The target was an ABC transporter domain-containing protein.

Target sequence: MMLTVRNLTKSYRASEEQLAVLRGVDLALAAGESVALTGESGSGKSTLLHLIAGLDKADSGEVWLDGALVSDLSDSDRAAMRRDRLGLVFQQFNLIPSLQVGDNLAFQARIAGRHDPAWQDELVKRLGLRTLLDRYPEQLSGGQQQRVAIGRALAIKPLVLLADEPTGNLDEATADDVLALARDLVARTGCGFLMVTHSERLAATLDRRVHLSAGRIT

Starting minibinder sequence: MDKDIIKELGSMYLYNVDKGMFKSKDKKAVRENLKILYKLKEKTSGNPGIWIMVEYMVSFLEERLQ

This is the structural model for those sequences.
């Protein structure tokens, strides 16, 4: 298993009581497997994704990445894990506007010391970005920008790609195209892919669906 | 809306790539860059997608001080 989540819990304080967001979540993701995490707004999907990424700490439970326990790492070791081992994609494109497309694509991989020019060239080809490399983000469509963000995340050859509503700002046809490209790239690299989405249509295109309701997998 | 903040991050990135001198030989320059990046990390705390990119730079530069 590339990713294993064991009995993960998380609560936040409210004025009168603790509000349980995750109530004992178990999740597994194999290498090269794509999984859609679905659920209604407020079900805990983004919280779970943030806990997996080490962006927040769980109250209890464990997160295992490639056979290593990562949920008890120090803040600095979690930051290095995100930099070196995880690809993160969000609904907002978050490209750096002062960098050309080619520099945006290389951003994380160069910082991590994992830049591979042959792999970046392959990403450029498969994402259809060759003629766009010298452009700036404002010169791209939303779909093109999200393809750059996906390429940036995959440039480090991560263990897992974590995506939070990665096509939520795109029309349906563009969303289908972007997701198909991401799925193809994930399959080629053996990367685990976990996508948070409210779209049952998009979820149906992945290998497996997991539904989160009131802090529990159902 | 936070384009000035993200533009500063891009400038910091290009400086590190261009100079090549951040290979831990100039810890004073690393600490000066970290001061700027810590401020950017605070300013971007409400946007995880931007915050994480600042964090990549912070993590990289902190390792050079060790």

All structures and binding effects described here were predicted by computation, and none was measured.

The first step made the mutation Ile6→Leu in helix 1 of the binder, where the isoleucine lay against Ile96 and Pro97 of a target loop. Predicted binding was improved, and this variant became the working design. Leucine kept both contacts and also reached target Asn94, while binder Lys7 shifted toward target Pro97. The two side chains are equal in size, so the gain may have come from a change in shape that suited the loop in this setting.

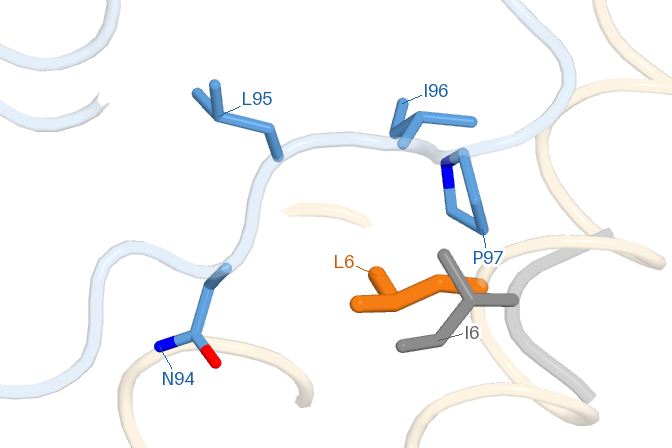
Binder Ile6→Leu beside target Asn94, Ile96 and Pro97, with the old side chain in gray, the new one in orange and target residues in blue. Throughout, dashed lines are the polar contacts of just the one model drawn; the text follows the consensus of the predictions, so the two can differ.

The next step combined Asn47→Asp and Met53→Gln. Asn47, in a binder loop, only grazed target Asn94, whereas Met53, in helix 3, rested on target Asn94 and Phe107. The pair was predicted to be neutral and was not kept. Asp47 had no lasting contact, and Gln53 traded the methionine's packing for a hydrogen bond to target Arg152. That bond may have offset the lost packing, although neither mutation was tested alone.

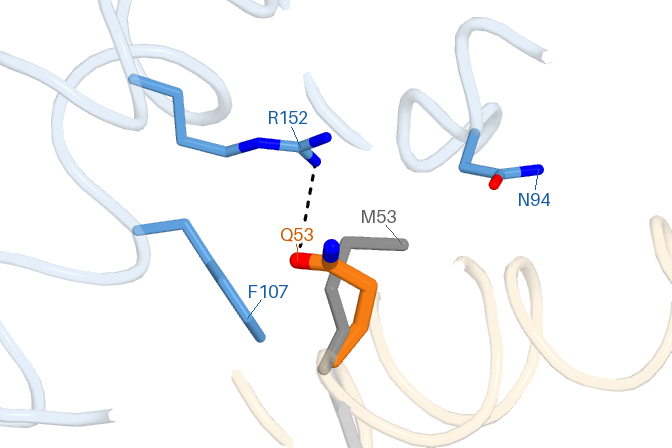
Binder Met53→Gln with target Asn94, Phe107 and Arg152.

Lys3→Met replaced a lysine near the start of helix 1 that touched target Pro97. Predicted binding was unchanged, and the lysine stayed. Methionine met the same proline, which suggested that a flexible hydrocarbon stretch sufficed for this contact and that the charge mattered little.

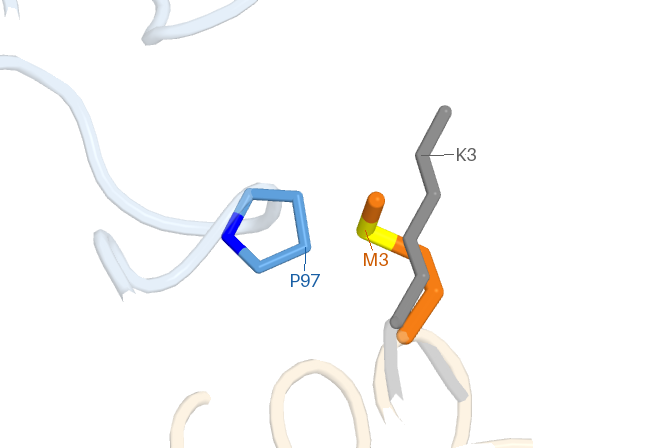
Binder Lys3→Met next to target Pro97.

Phe22→Met altered a binder loop residue whose ring leaned on Ile111 in a target helix. The mutation was predicted to be neutral and was set aside. Methionine made no persistent contact with the target, and binder Asp18 came near the similarly charged target Asp103. The ring's contact therefore appeared to contribute little.

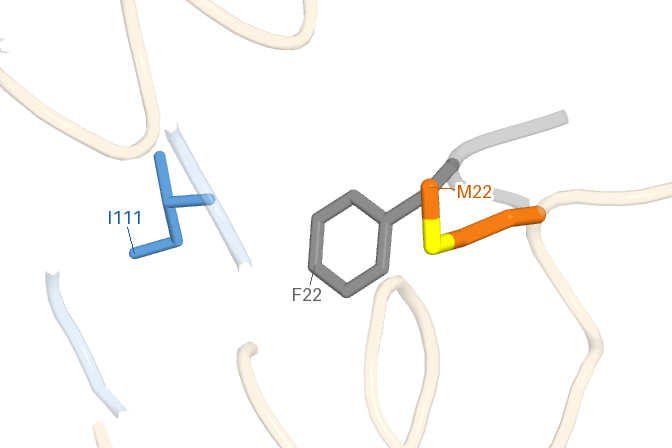
Binder Phe22→Met and target Ile111.

In helix 3, Tyr56→Gln replaced a residue that contacted target Arg83, Phe107, Gln108 and Ile111 and was hydrogen-bonded to Gln108. This left predicted binding about the same, and the working design kept its tyrosine. Glutamine touched only Arg83 and Gln108, without the hydrogen bond. Among several shifts elsewhere, binder Ile52 moved from target Arg82 toward Leu55 and Phe90, and binder Leu9 reached target Ile96. Such repacking may have compensated for the missing ring.

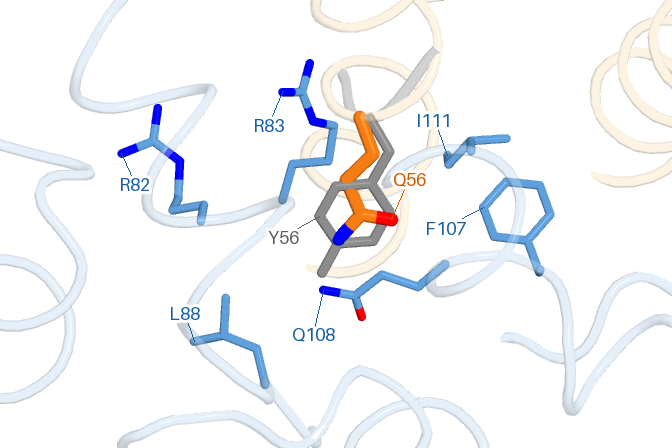
Binder Tyr56→Gln among target Arg83, Phe107, Gln108 and Ile111.

Near the end of helix 3, Glu63→Gln changed a glutamate that formed a salt bridge with target Arg83. The predicted effect was neutral, so the glutamate remained. Glutamine merely brushed the arginine, while binder Trp51 gained contact with target Arg82. Salt bridges exposed to water often add little net stability, which could explain why this one was dispensable.

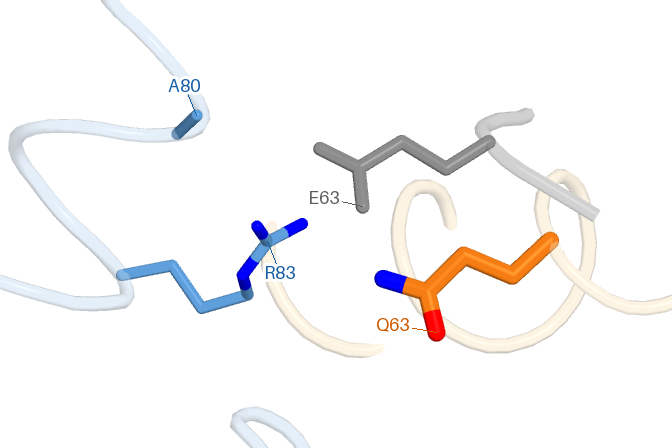
Binder Glu63→Gln near target Ala80 and Arg83.

Lys7→Ile and Ile52→Met were made together. In helix 1, Lys7 touched target Pro97 and formed a backbone hydrogen bond to Ser98, while Ile52 in helix 3 sat against target Arg82 and Leu88. Predicted binding was unchanged, and neither mutation was carried forward. Ile7 retained the proline contact but lost the hydrogen bond, and Met52 kept both partners and added Phe90 of a target strand. A small loss and a small gain may have cancelled, or both changes may have been unimportant.

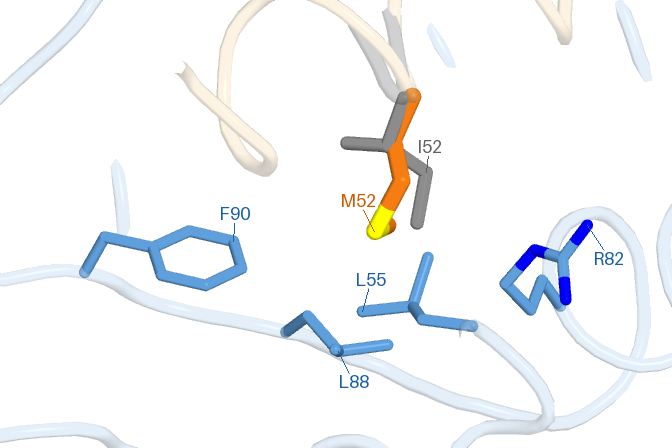
Binder Ile52→Met with target Leu55, Arg82, Leu88 and Phe90.

Glu32→Lys reversed a charge in helix 2, at a position with no regular target contact. It was predicted to be neutral and was dropped. Lysine likewise stayed clear of the target, probably too far away for its charge to matter.

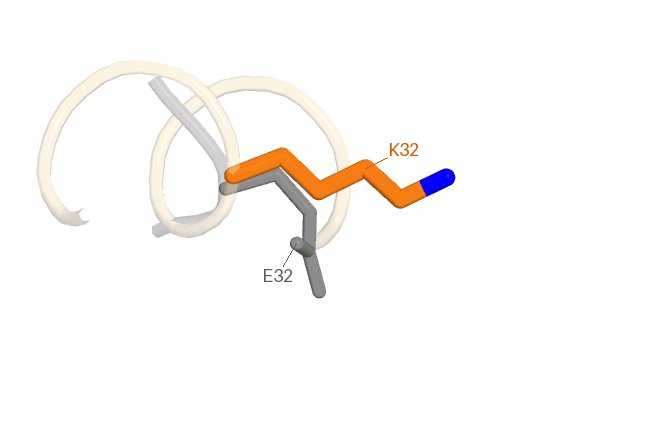
Binder Glu32→Lys, with no target residue near enough to be shown.

Gly49→Ile added a branched side chain early in helix 3, where glycine only skimmed target Phe90 and Asn94. Predicted binding stayed about the same, and the glycine was retained. Isoleucine settled against both target residues, but binder Pro48 lost its contact with Phe90 and binder Met53 lost its contact with Asn94. The added bulk seemed to take over its neighbors' contacts, with little net gain.

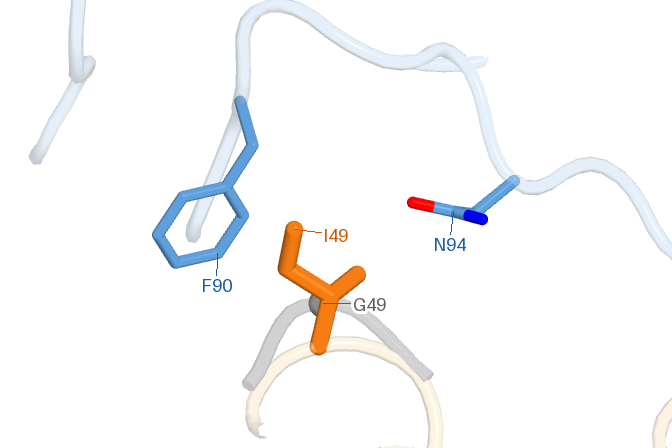
Binder Gly49→Ile beside target Phe90 and Asn94.

The following step paired Tyr13→Thr in helix 1 with Met57→Ile in helix 3. The tyrosine spanned target Leu99, Phe107 and Ile111, and the methionine also met Ile111. The combination was predicted to be deleterious and was rejected. Thr13 reached only Phe107, Ile57 touched Phe107 and Ile111, and binder Leu9 lost its contact with Phe107. A salt bridge also appeared between binder Asp18 and target Arg110. Poorer coverage of the hydrophobic patch by the small threonine was a plausible cause, but the effects of the two mutations could not be separated.

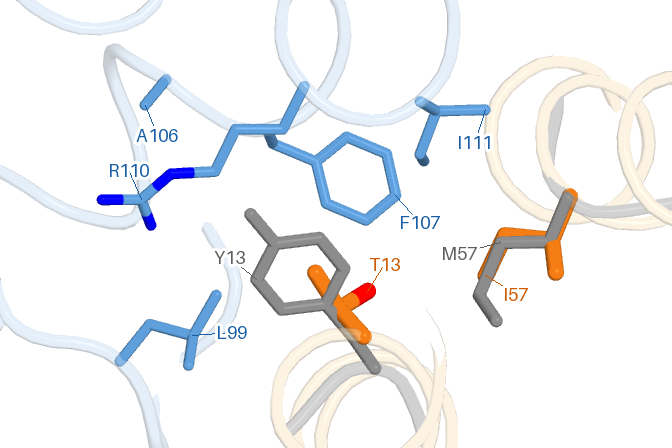
Binder Tyr13→Thr and Met57→Ile with target Leu99, Phe107, Arg110 and Ile111.

Ile50→Tyr changed a helix 3 residue whose only partner was target Asn94. The mutation was predicted to be beneficial, and it joined Leu6 in the working design. Tyrosine lay along both Asn94 and Leu95 and formed a hydrogen bond to the backbone of Leu95. Binder Asn47 also gained a hydrogen bond to target Asn94, and binder Leu9 and Met53 reached target Ile96, while Leu6 withdrew from Asn94 and Ile96. Loops often leave backbone groups free to bond, so tyrosine probably suited this one by offering a broad ring and a polar tip together.

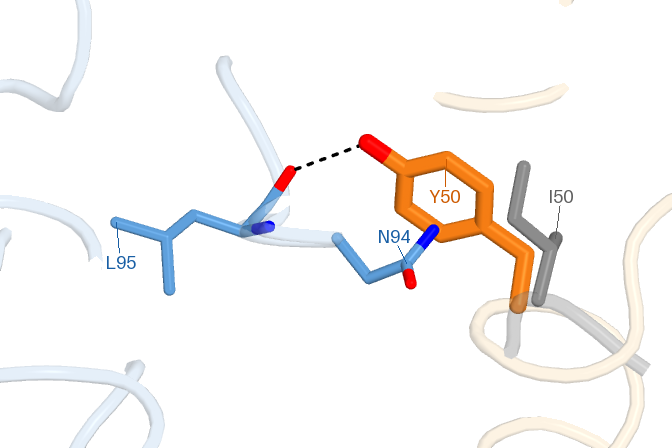
Binder Ile50→Tyr alongside target Asn94 and Leu95.

Met57→Lys placed a charged residue in helix 3 where methionine rested on target Ile111. Predicted binding was greatly reduced, and the methionine was kept. Lysine left Ile111 and lay against target Phe107, with no salt bridge or hydrogen bond to the target. The likely cost was that of stripping water from a charged group on a hydrophobic surface that offered nothing in return.

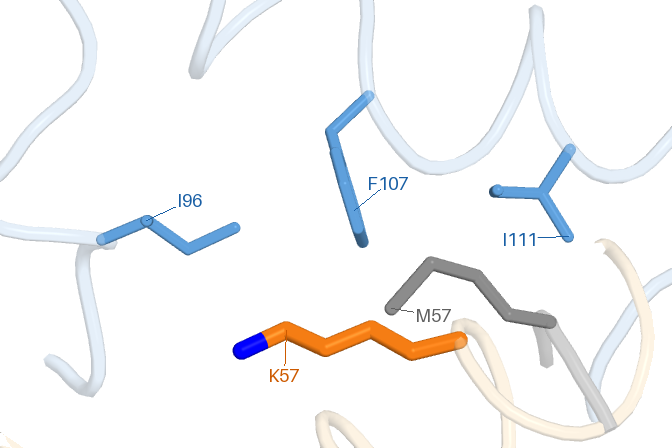
Binder Met57→Lys near target Ile96, Phe107 and Ile111.

Ala29→Val and Ile36→Glu changed two positions in helix 2, neither of which engaged the target. Together they were predicted to be neutral, and the working design stayed as it was. The new side chains made no lasting target contacts either, consistent with this helix lying outside the interface.

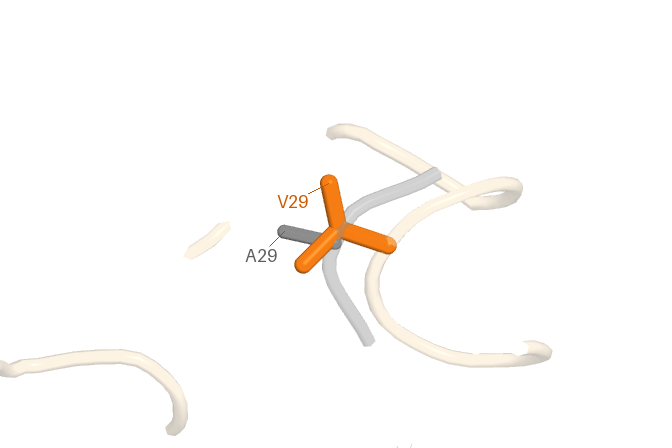
Binder Ala29→Val, with no target residue close enough to appear.

Phe22→Val returned to the binder loop residue that touched target Ile111. Predicted binding was again unchanged, and phenylalanine remained. Like methionine before it, valine did not hold on to the target. Two different replacements had now given up this contact without a predicted penalty, strengthening the inference that it was peripheral.

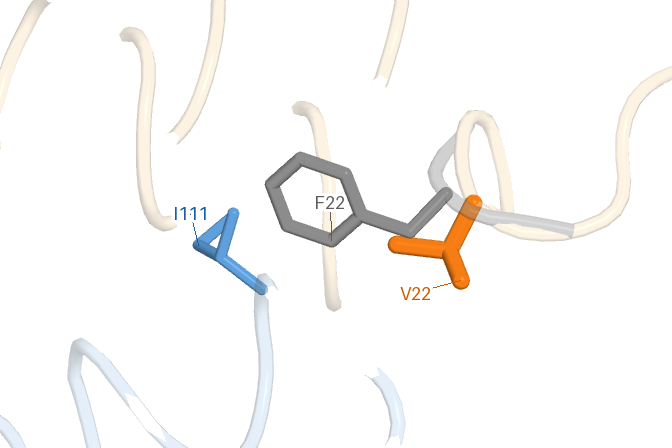
Binder Phe22→Val and target Ile111.

Gly10→Lys was then combined with Tyr56→Leu. Gly10, in helix 1, made only glancing contact with target Ile96, Ser98 and Leu99, while Tyr56 still met target Arg83, Phe107, Gln108 and Ile111 and was hydrogen-bonded to Gln108. The pair reduced predicted binding and was discarded. Lys10 lay against Ser98 and Leu99 and bonded to the backbone of Ser98. Leu56 kept the tyrosine's partners but not its hydrogen bond. Because glutamine had earlier lost that bond without a predicted cost, its absence alone was an unlikely explanation. Lysine may have crowded the target loop, or leucine may have suited the partly polar site less well, but the contacts did not settle the matter.

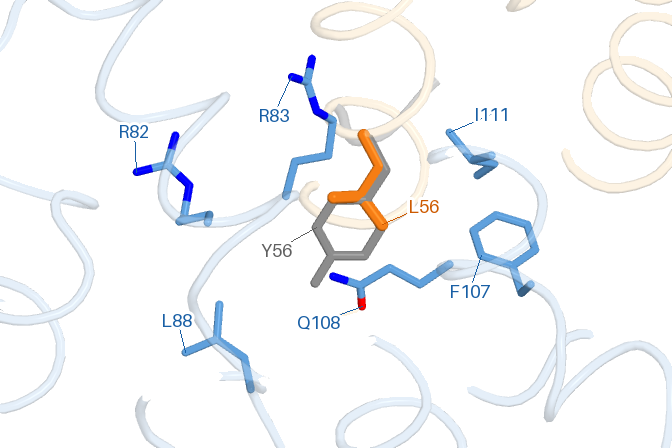
Binder Tyr56→Leu among target Arg83, Phe107, Gln108 and Ile111.

Another step coupled Leu6→Ile, which restored the starting residue, with Phe60→Ala in helix 3. Leu6 by now touched only target Pro97, and Phe60 leaned on target Arg83 and Ile111. Predicted binding was improved, and both mutations entered the working design. Ile6 contacted Ile96 as well as Pro97, whereas Ala60 scarcely reached the ring's former partners. Binder Leu9 gained target Phe107 and binder Tyr56 gained target Arg82, although binder Glu63 came close to the like charge of target Asp84. Removing the bulky ring may have let the helices seat better, and the preferred shape at position 6 may have changed once Tyr50 was present. Neither mutation was tested alone in this setting.

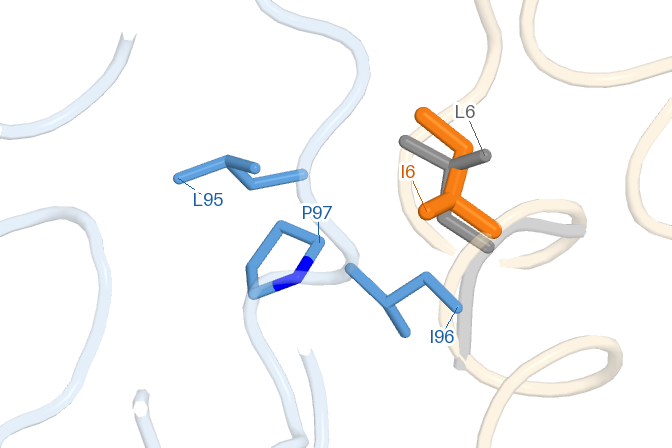
Binder Leu6→Ile beside target Leu95, Ile96 and Pro97.

Met53→Ile altered a helix 3 residue that now contacted target Asn94, Ile96, Phe107 and Arg152. This was predicted to be deleterious, so methionine stayed. Isoleucine touched the same residues, and the contacts therefore did not explain the loss. Since unbranched glutamine had been tolerated here as part of a pair, branching next to the backbone may have fitted this site or the helix poorly.

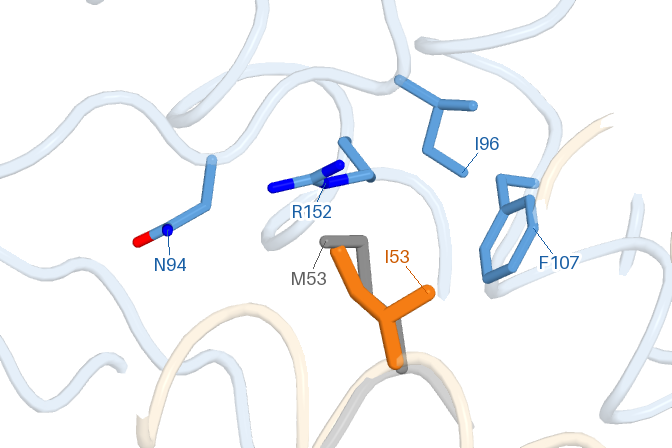
Binder Met53→Ile with target Asn94, Ile96, Phe107 and Arg152.

The best design overall was the working design produced by Leu6→Ile and Phe60→Ala. With position 6 restored, it differed from the start only by Ile50→Tyr and Phe60→Ala. Its predicted binding was greatly improved over that of the starting design, and its interface was modelled with confidence.

Final minibinder sequence: MDKDIIKELGSMYLYNVDKGMFKSKDKKAVRENLKILYKLKEKTSGNPGYWIMVEYMVSALEERLQ

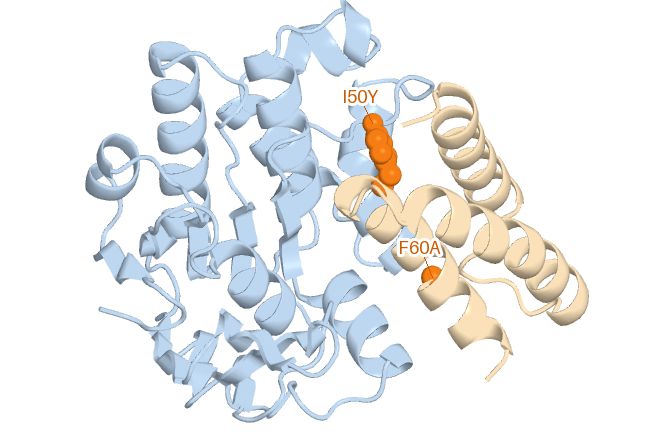
The final complex, with the target in pale blue, the binder in pale orange and the side chains from Ile50→Tyr and Phe60→Ala as orange spheres.

Against this target, the predictions favored an interface carried by binder helices 1 and 3. Largely hydrophobic side chains, binder Leu9, Tyr13, Met53 and Met57, covered the patch formed by target Ile96, Leu99, Phe107 and Ile111. Tyrosine was preferred to isoleucine at position 50, where it could both lie along the target loop and bond to its backbone. Position 6 suited an aliphatic residue, with the choice between leucine and isoleucine possibly depending on its neighbors, and a small alanine at position 60 was favored in company with Ile6. Binder Glu55, Tyr56, Ser59 and Glu63 supplied polar partners for target Arg82, Arg83 and Gln108, although glutamine was tolerated at position 56 or 63.

Above all, the predictions argued against a positive charge at binder position 57. They also disfavored isoleucine at position 53, Thr13 together with Ile57, and Lys10 together with Leu56. The mutations tried in helix 2 and at positions 3, 22 and 49 offered no predicted gain.